The target was the Death on curing protein from Granulicella: MIWRFLTVENIIALQAEQIDLYGGSHGLRDFGLLESAVSRAKNKVNYEPDATVPQVAASLSWGLVKNHAFIDGNKRIGLVSLIVFLGANGYRSVKSPMEESAMVLRAAASEITEDEWTAWVERSVAPLA

The starting nanobody, numbered sequentially along its chain, was: QVQLVQSGGGLVQAGGSLRLSCAASVRLPSNWNMGWYRQAPGKQRELVADIISSFIKFYADSGKGRFTISRDNAKNTVYLQMNRLKPEDTAVYYCHAVNPMAGGVEAWGQGTQVTVSS

Structure prediction before any mutation:
């Protein structure tokens, strides 16, 4: 399996793009929290050789939502980064944007655990053709 | 229905350059994965490069350092700049676009022949 990881610079650019398109405040609150969230993907692959693409994507997105490294759009970037990571690694979402937004909100509000988030992501994807 | 129209192929001497273009018939949101595949006679189709938005880029080892993918979202067009071409780059190059969201729509271009003579 050849993994394709998103960089800190990729995530910063994605957040800026989301703010430009849909509004909100630009800005990174804490670089260390961002780096920590982004590193979850590579760390999971390195330490868990049986990790699947949906599981790694879930770990990345969870970290981005919960670490809250940006001034604005942390839920939004968590979801966008999930979708982008999945697509880069041969998967697509099969859930509506409405359901995706609802689940990200629950994750941000601590209404579900990381394990529950991961299980939802696993049920929410299919391989690209 | 998304249609991808390719241009820019042809015959070139080894060491030369070509730029492939692929225009979509409708606006594609920036989160679509767009890219280039190639297929030489008798071989499986292989990924060359892909891009998400204008700034997330991935390259296959065969073209890394020689090929550059770019995307102009305003023109709905993806480009592949191929430099220092080698005879082993000879193939039909296909543009590809896929929506990673629900619905999973994908499209392929018609193919563009690239021939690199030694």
């Amino acid at each position: 399996m050849i993994w394709r990881f998103l960089t800190v610079e990729n995530i910063i650019a994605l957040q800026a793009e989301q703010i430009d398109l849909y509004g909100g405040s630009h800005g990174l609150r804490d670089f260390g929290l961002l780096e920590s969230a982004v590193s979850r993907a590579k760390n999971k692959v390195n330490y868990e050789p049986d990790a699947t693409v949906p599981q790694v994507a879930a770990s990345l997105s969870w970290g981005l939502v919960k670490n809250h490294a940006f001034i604005d759009g942390n839920k939004r970037i968590g979801l966008v980064s999930l979708i982008v990571f999945l697509g880069a690694n041969g998967y697509r979402s099969v859930k509506s944007p409405m359901e995706e937004s609802a689940m990200v909100l629950r994750a941000a509000a601590s209404e579900i655990t990381e394990d529950e988030w991961t299980a939802w992501v696993e049920r929410s994807v299919a391989p690209l053709a | 229905q998304v249609q991808l129209v390719q241009s820019g192929g042809g015959l070139v001497q080894a060491g030369g350059s070509l730029r492939l273009s692929c225009a979509a018939s409708v606006r594609l949101p920036s989160n679509w994965n767009m890219g280039w595949y190639r297929q030489a006679p008798g071989k499986q189709r292989e990924l060359v490069a892909d891009i998400i938005s204008s700034f997330i880029k991935f390259y296959a080892d065969s073209g890394k350092g020689r090929f550059t993918i770019s995307r102009d979202n305003a023109k709905n067009t993806v480009y592949l700049q191929m430099n220092r071409l080698k005879p082993e780059d000879t193939a039909v190059y296909y543009c590809h676009a896929v929506n990673p969201m629900a619905g999973g729509v994908e499209a392929w271009g018609q193919g563009t022949q690239v021939t690199v003579s030694s």

Every structure and every change in binding described here was predicted, not measured.

## Candidate 1: F58Y+P100L

We began with F58Y in the nanobody's CDR2 and P100L in its CDR3, and computed binding went down. Tyrosine kept the phenylalanine's contact with target R4 but lost A88. Leucine preserved the packing on target I83 and the backbone hydrogen bond with S93, and also reached G87 and L128.

However, the whole binder shifted. CDR1 gained contacts with target L21 and E17, while binder D50 lost its salt bridge to R4 and binder S53 its hydrogen bond to E17. Those losses may have outweighed the gains. The starting sequence remained the working design.

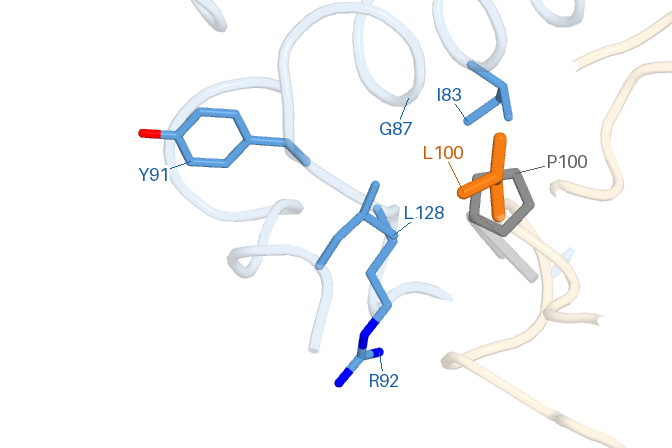
P100L is shown with the old side chain in gray, the new one in orange, and target residues including I83, G87 and L128 in blue. Throughout, dashed lines are the polar contacts of just the one model drawn; the text follows the consensus of the predictions, so the two can differ.

## Candidate 2: S30K+A102S

Next came S30K in CDR1 with A102S in CDR3, a pair that was inferior by the score. Lysine turned a glancing contact with target E17 into a salt bridge. Serine formed a hydrogen bond to the backbone of target K95, but gave up alanine's backbone pairing with target S93 and its packing on V94 and K95. A surface salt bridge, competing with water, may have been poor compensation.

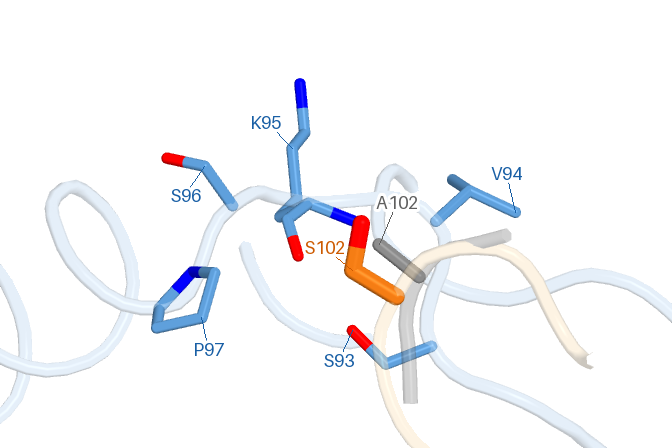
A102S is shown beside target S93, V94 and K95.

## Candidate 3: F55G+P100L

With F55G+P100L, predicted affinity was far lower. The binder could not be placed reliably, so there were no new contacts to read. In the working design, F55 of CDR2 lay against target A13, L14 and E17. Glycine removed that entire side chain, a plausible cost, since P100L had still allowed a defined complex in candidate 1.

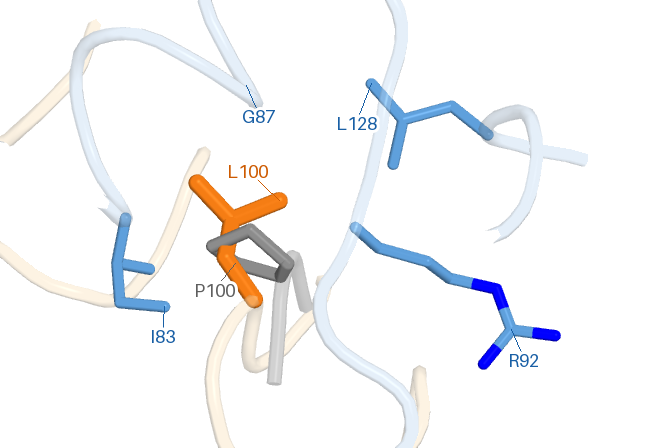
P100L appears with target I83, G87, R92 and L128.

## Candidate 4: D50Y+P100N

Combining D50Y in CDR2 with P100N sent computed binding sharply down, and no trustworthy complex emerged. Tyrosine lacked the negative charge that had paired D50 with target R4, and asparagine put a polar amide where proline had met the hydrophobic target I83. Either substitution could have been responsible.

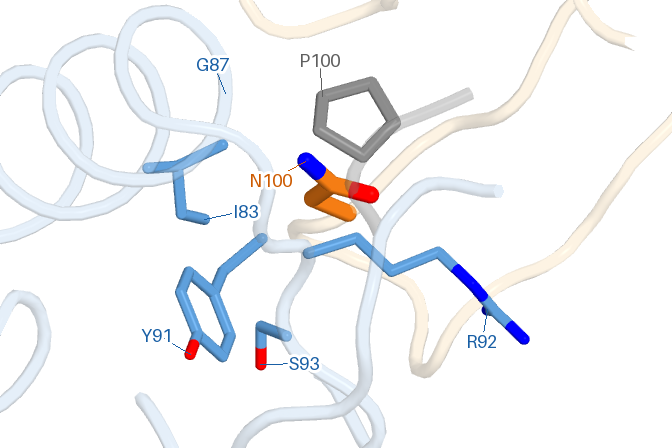
P100N is drawn near target I83, G87 and S93.

## Candidate 5: F58M+M101Y

The pair F58M+M101Y was greatly inferior by the score, and its binding geometry was uncertain. Binder F58 had rested on target R4 and A88, and M101 of CDR3 on target I83. One site traded a flat ring for a flexible chain, and the other did the reverse. Shape may have mattered here beyond hydrophobicity alone.

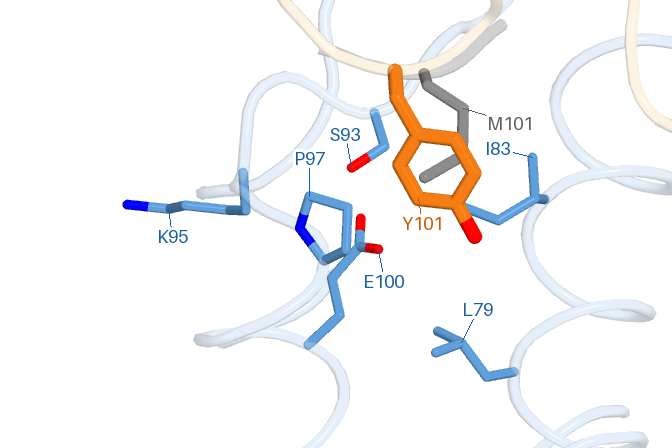
M101Y is shown among target L79, I83, S93 and K95.

## Candidate 6: I52S+F58Y

Two CDR2 substitutions, I52S+F58Y, gave much lower predicted affinity and no dependable placement. Binder I52 had made hydrophobic contact with V84 on a target helix, which a small polar serine would struggle to replace. Tyrosine also added a hydroxyl to the ring beside target R4 and A88, and the two effects could not be separated.

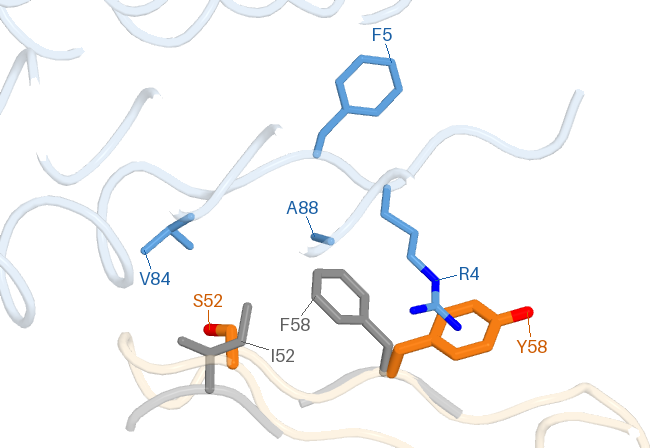
I52S+F58Y is laid onto the earlier design's pose, beside target R4, F5, V84 and A88.

## Candidate 7: S53N+F55S

Still in CDR2, S53N+F55S made computed binding fall steeply. Without a credible new structure, only the old contacts offered clues. Binder S53 had hydrogen-bonded to target E17, and F55 had covered A13, L14 and E17. Asparagine changed the reach of the polar group, while serine probably left that nonpolar helical surface uncovered.

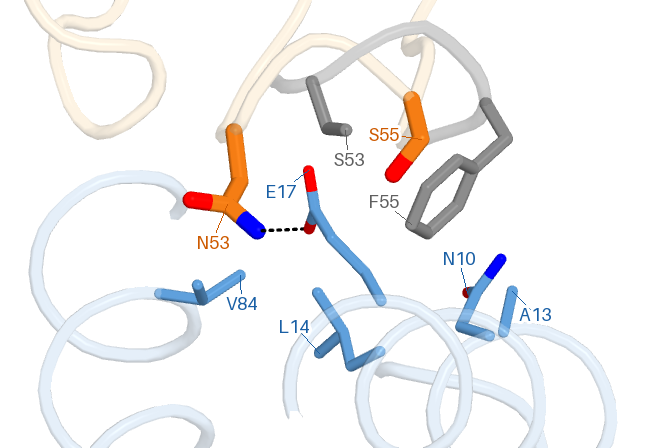
S53N+F55S appears with target A13, L14, E17 and V84.

## Candidate 8: F55G+F58Y

Changing both CDR2 phenylalanines, as F55G+F58Y, proved far inferior by the score. The prediction did not settle on a bound arrangement. Glycine again removed the ring from target A13 and L14, while tyrosine altered the one facing R4 and A88. That F55G fared poorly with different partners suggested a need for the ring at 55, without isolating it.

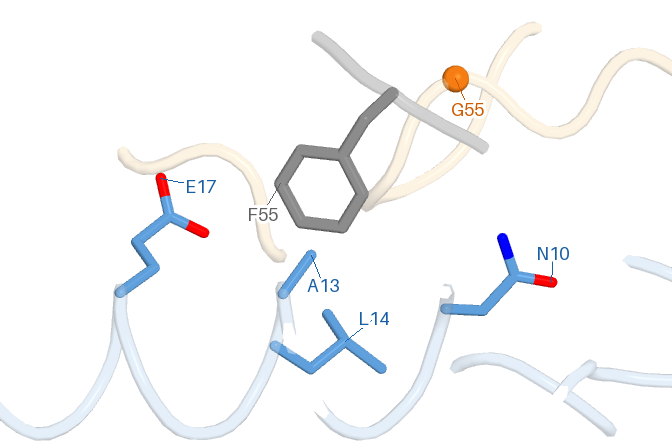
F55G is shown against target N10, A13, L14 and E17.

## Candidate 9: F58L+A102L

For F58L+A102L, predicted affinity was much lower, and the interface was left unresolved. Leucine could not offer the flat face that F58 had presented to target R4. At binder position 102, its extra bulk may have disturbed alanine's close approach to target S93, V94 and K95.

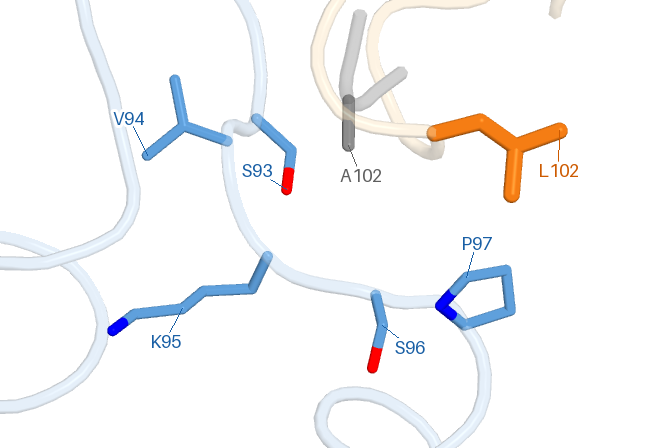
A102L is drawn alongside target residues S93 through P97.

## Candidate 10: N99D+P100T

Then came neighboring CDR3 substitutions, N99D+P100T, and computed binding went up. Binder N99 had no consistent partner, whereas aspartate brushed target R92 and L128. Its charge may have suited the arginine, although no salt bridge appeared. Threonine kept the backbone hydrogen bond with target S93 and moved its packing from I83 to G87 and L128.

Nearby, the backbone of binder A102 gained a hydrogen bond to target R92. CDR2 gave something up: I52 left target V84, and S53 and F55 lost their contacts with E17. A better seated CDR3 plausibly outweighed this, though neither substitution could take sole credit. Both entered the working design.

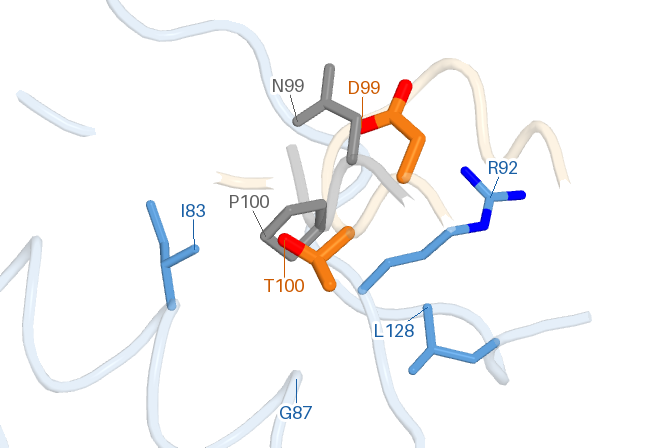
N99D+P100T is shown with target I83, G87, R92 and L128.

## Candidate 11: V98L+D99N

Against this new working design, V98L+D99N was far inferior by the score and yielded no reliable structure. Binder V98 had leaned on target L128, where the longer leucine may have fitted poorly. Restoring asparagine also removed the charge near target R92, but N99 had allowed a defined complex in the starting design.

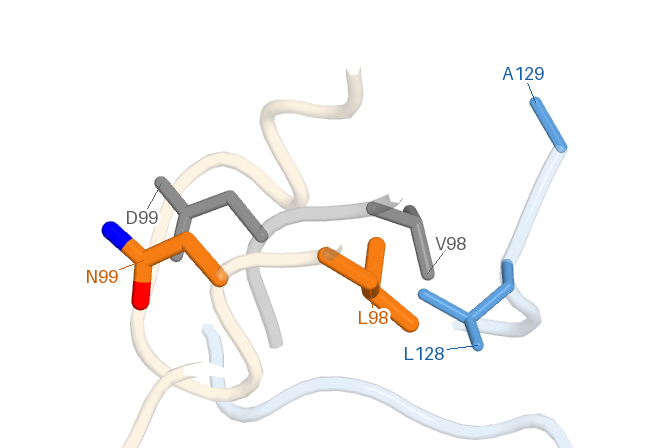
V98L+D99N appears beside target L128 and A129.

## Candidate 12: S53A+F58L

With S53A+F58L, computed binding dropped a long way, and the binder's position became uncertain. By now, binder S53 only grazed target L14 and V84, so alanine seemed to remove little. F58 still lay against target R4 and A88, making the loss of its ring the likelier cause, in keeping with candidate 9.

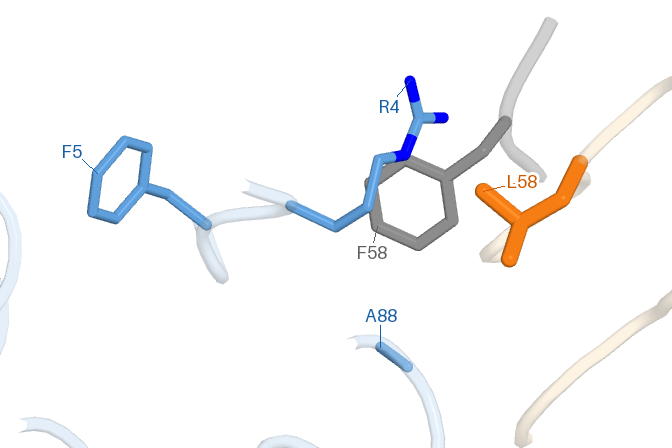
F58L is shown near target R4, F5 and A88.

## Candidate 13: T100P+A102E

The CDR3 pair T100P+A102E had far lower predicted affinity. Proline returned to target I83, leaving G87 and L128. Glutamate kept the backbone pairing with target S93 and lay along V94, K95 and S96, but the hydrogen bond to R92 disappeared.

Elsewhere, binder S30 and S53 hydrogen-bonded to target E17, and I52 regained V84. Meanwhile, binder N33 lost its bond to the backbone of target G87, and E106 lost contact with A129. This trade hinted that the CDR3 side mattered more than E17, although the contacts did not readily explain so large a drop.

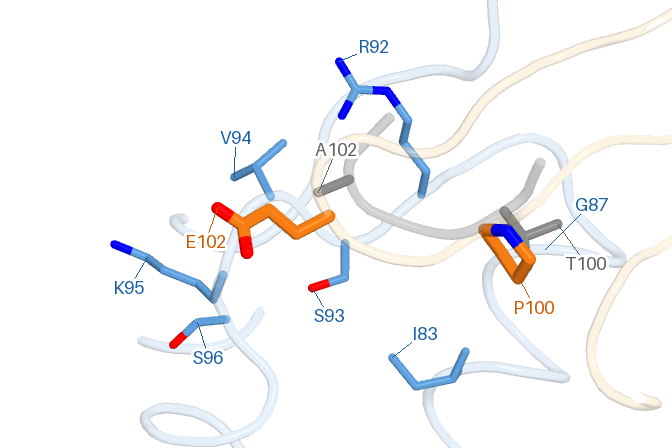
T100P+A102E is drawn with target I83, G87 and R92 through S96.

## Candidate 14: I56D+F58Y

Back in CDR2, I56D+F58Y drove computed binding strongly down, leaving no convincing complex. Binder I56 had nestled against target L6 and N10. Burying an aspartate there without a positive partner would probably be costly, though the tyrosine near target R4 may also have contributed.

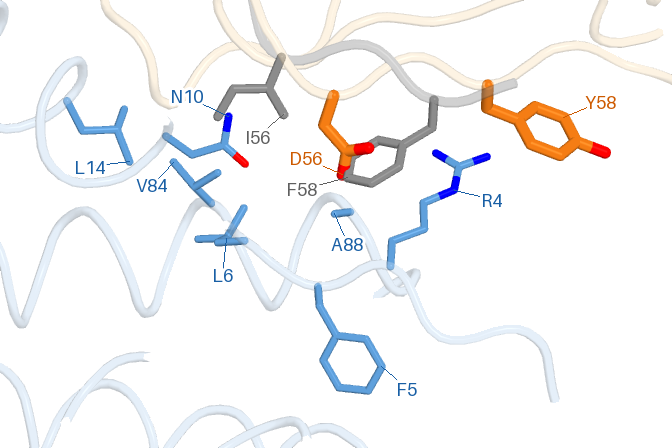
I56D+F58Y appears among target R4, L6, N10 and A88.

## Candidate 15: T100N+A102Y

The combination T100N+A102Y was inferior by the score, by a wide margin, and its contacts could not be assigned. Both original residues had paired their backbones with target S93. Asparagine lacked threonine's methyl group for packing near G87 and L128, and tyrosine may have been too large beside V94.

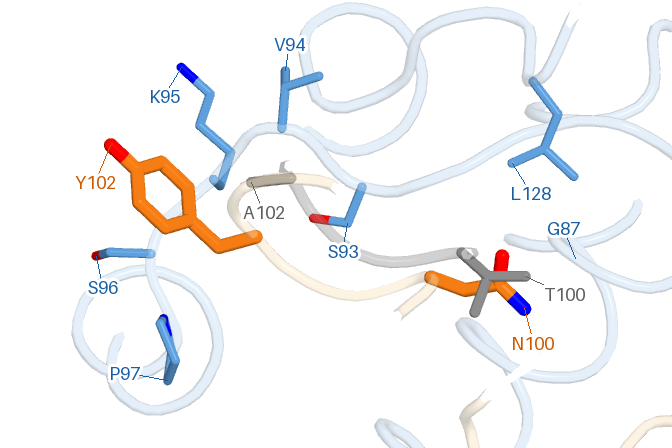
T100N+A102Y is shown with target G87, S93, V94 and L128.

## Candidate 16: S53A+M101V

With S53A+M101V, predicted affinity was higher. Alanine settled against target V84, which serine had only skimmed, and a nonpolar side chain plausibly suited that neighbor. Valine, like methionine before it, made only faint contact with target I83, R92 and S93, so the contacts revealed little about its role.

Binder I56 lost target L6, and F58 lost A88, yet the balance was favorable. Both substitutions were carried into the working design. The result also strengthened the suspicion that F58L had been the problem in candidate 12.

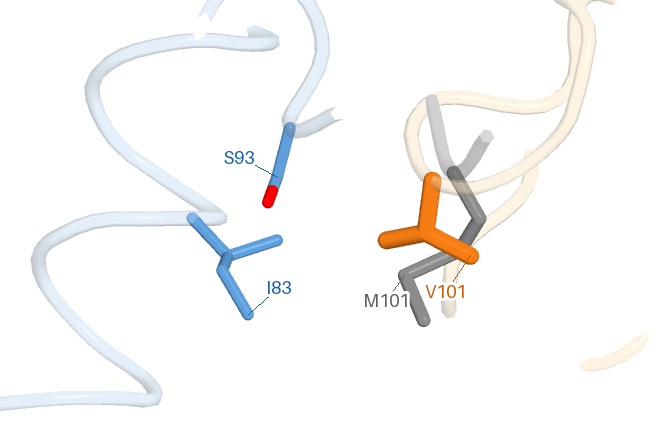
M101V is drawn beside target I83 and S93.

## Candidate 17: F55T+E106I

Pairing F55T in CDR2 with E106I in CDR3 took computed binding far down, with no well-defined binding mode. Threonine offered much less surface than phenylalanine to target A13 and L14. Isoleucine replaced a charged residue that had rested on A129, at the end of the target chain. Either change could have hurt, and neither was kept.

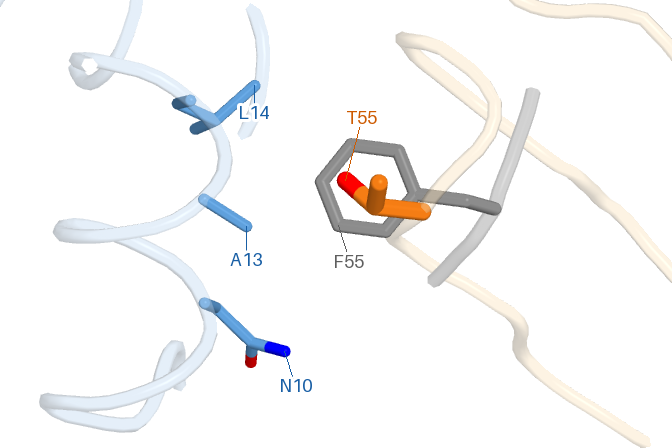
F55T appears against target N10, A13 and L14.

## The resulting design

The best design overall was candidate 16, carrying S53A+N99D+P100T+M101V relative to the start. It was superior to the starting nanobody by the score, and its interface was predicted with confidence.

Its sequence was: QVQLVQSGGGLVQAGGSLRLSCAASVRLPSNWNMGWYRQAPGKQRELVADIIASFIKFYADSGKGRFTISRDNAKNTVYLQMNRLKPEDTAVYYCHAVDTVAGGVEAWGQGTQVTVSS

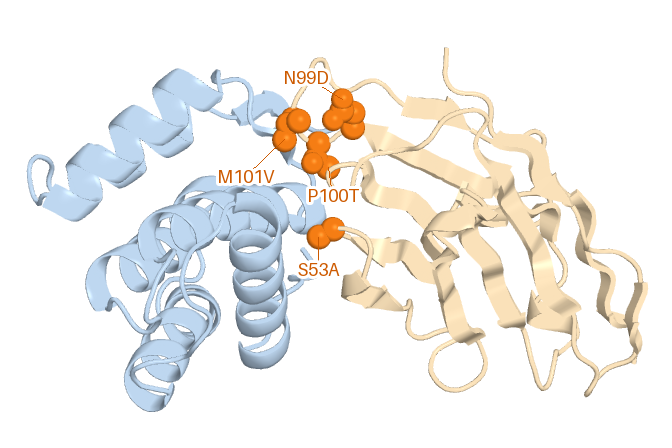
The whole final complex is shown with the target in pale blue, the binder in pale orange, and side chains that differ from the start as orange spheres.

So what did this target want from a binder? Since substitutions always came in pairs, the lessons for single positions remained inferences. In CDR2, the predictions favored a largely hydrophobic face: aromatic F55 on target A13 and L14, aromatic F58 on R4, aliphatic I52 and I56 on A88 and N10 respectively, and a small A53 against V84. Acidic D50 supplied the salt bridge to target R4.

In CDR3, they favored compact side chains: V98 on target L128, D99 near R92, valine at 101, and T100 against G87 and L128 with its backbone paired to target S93. A small A102 bonded through its backbone to target R92. Binder E106 on target A129, and a hydrogen bond from N33 of CDR1 to the backbone of target G87, completed the interface.

The predictions argued against shrinking binder F55, replacing F58, removing the charge at 50, making 52 or 56 polar, or enlarging A102. They favored preserving the hydrophobic face and the close backbone fit of CDR3 over adding polar contacts to target E17.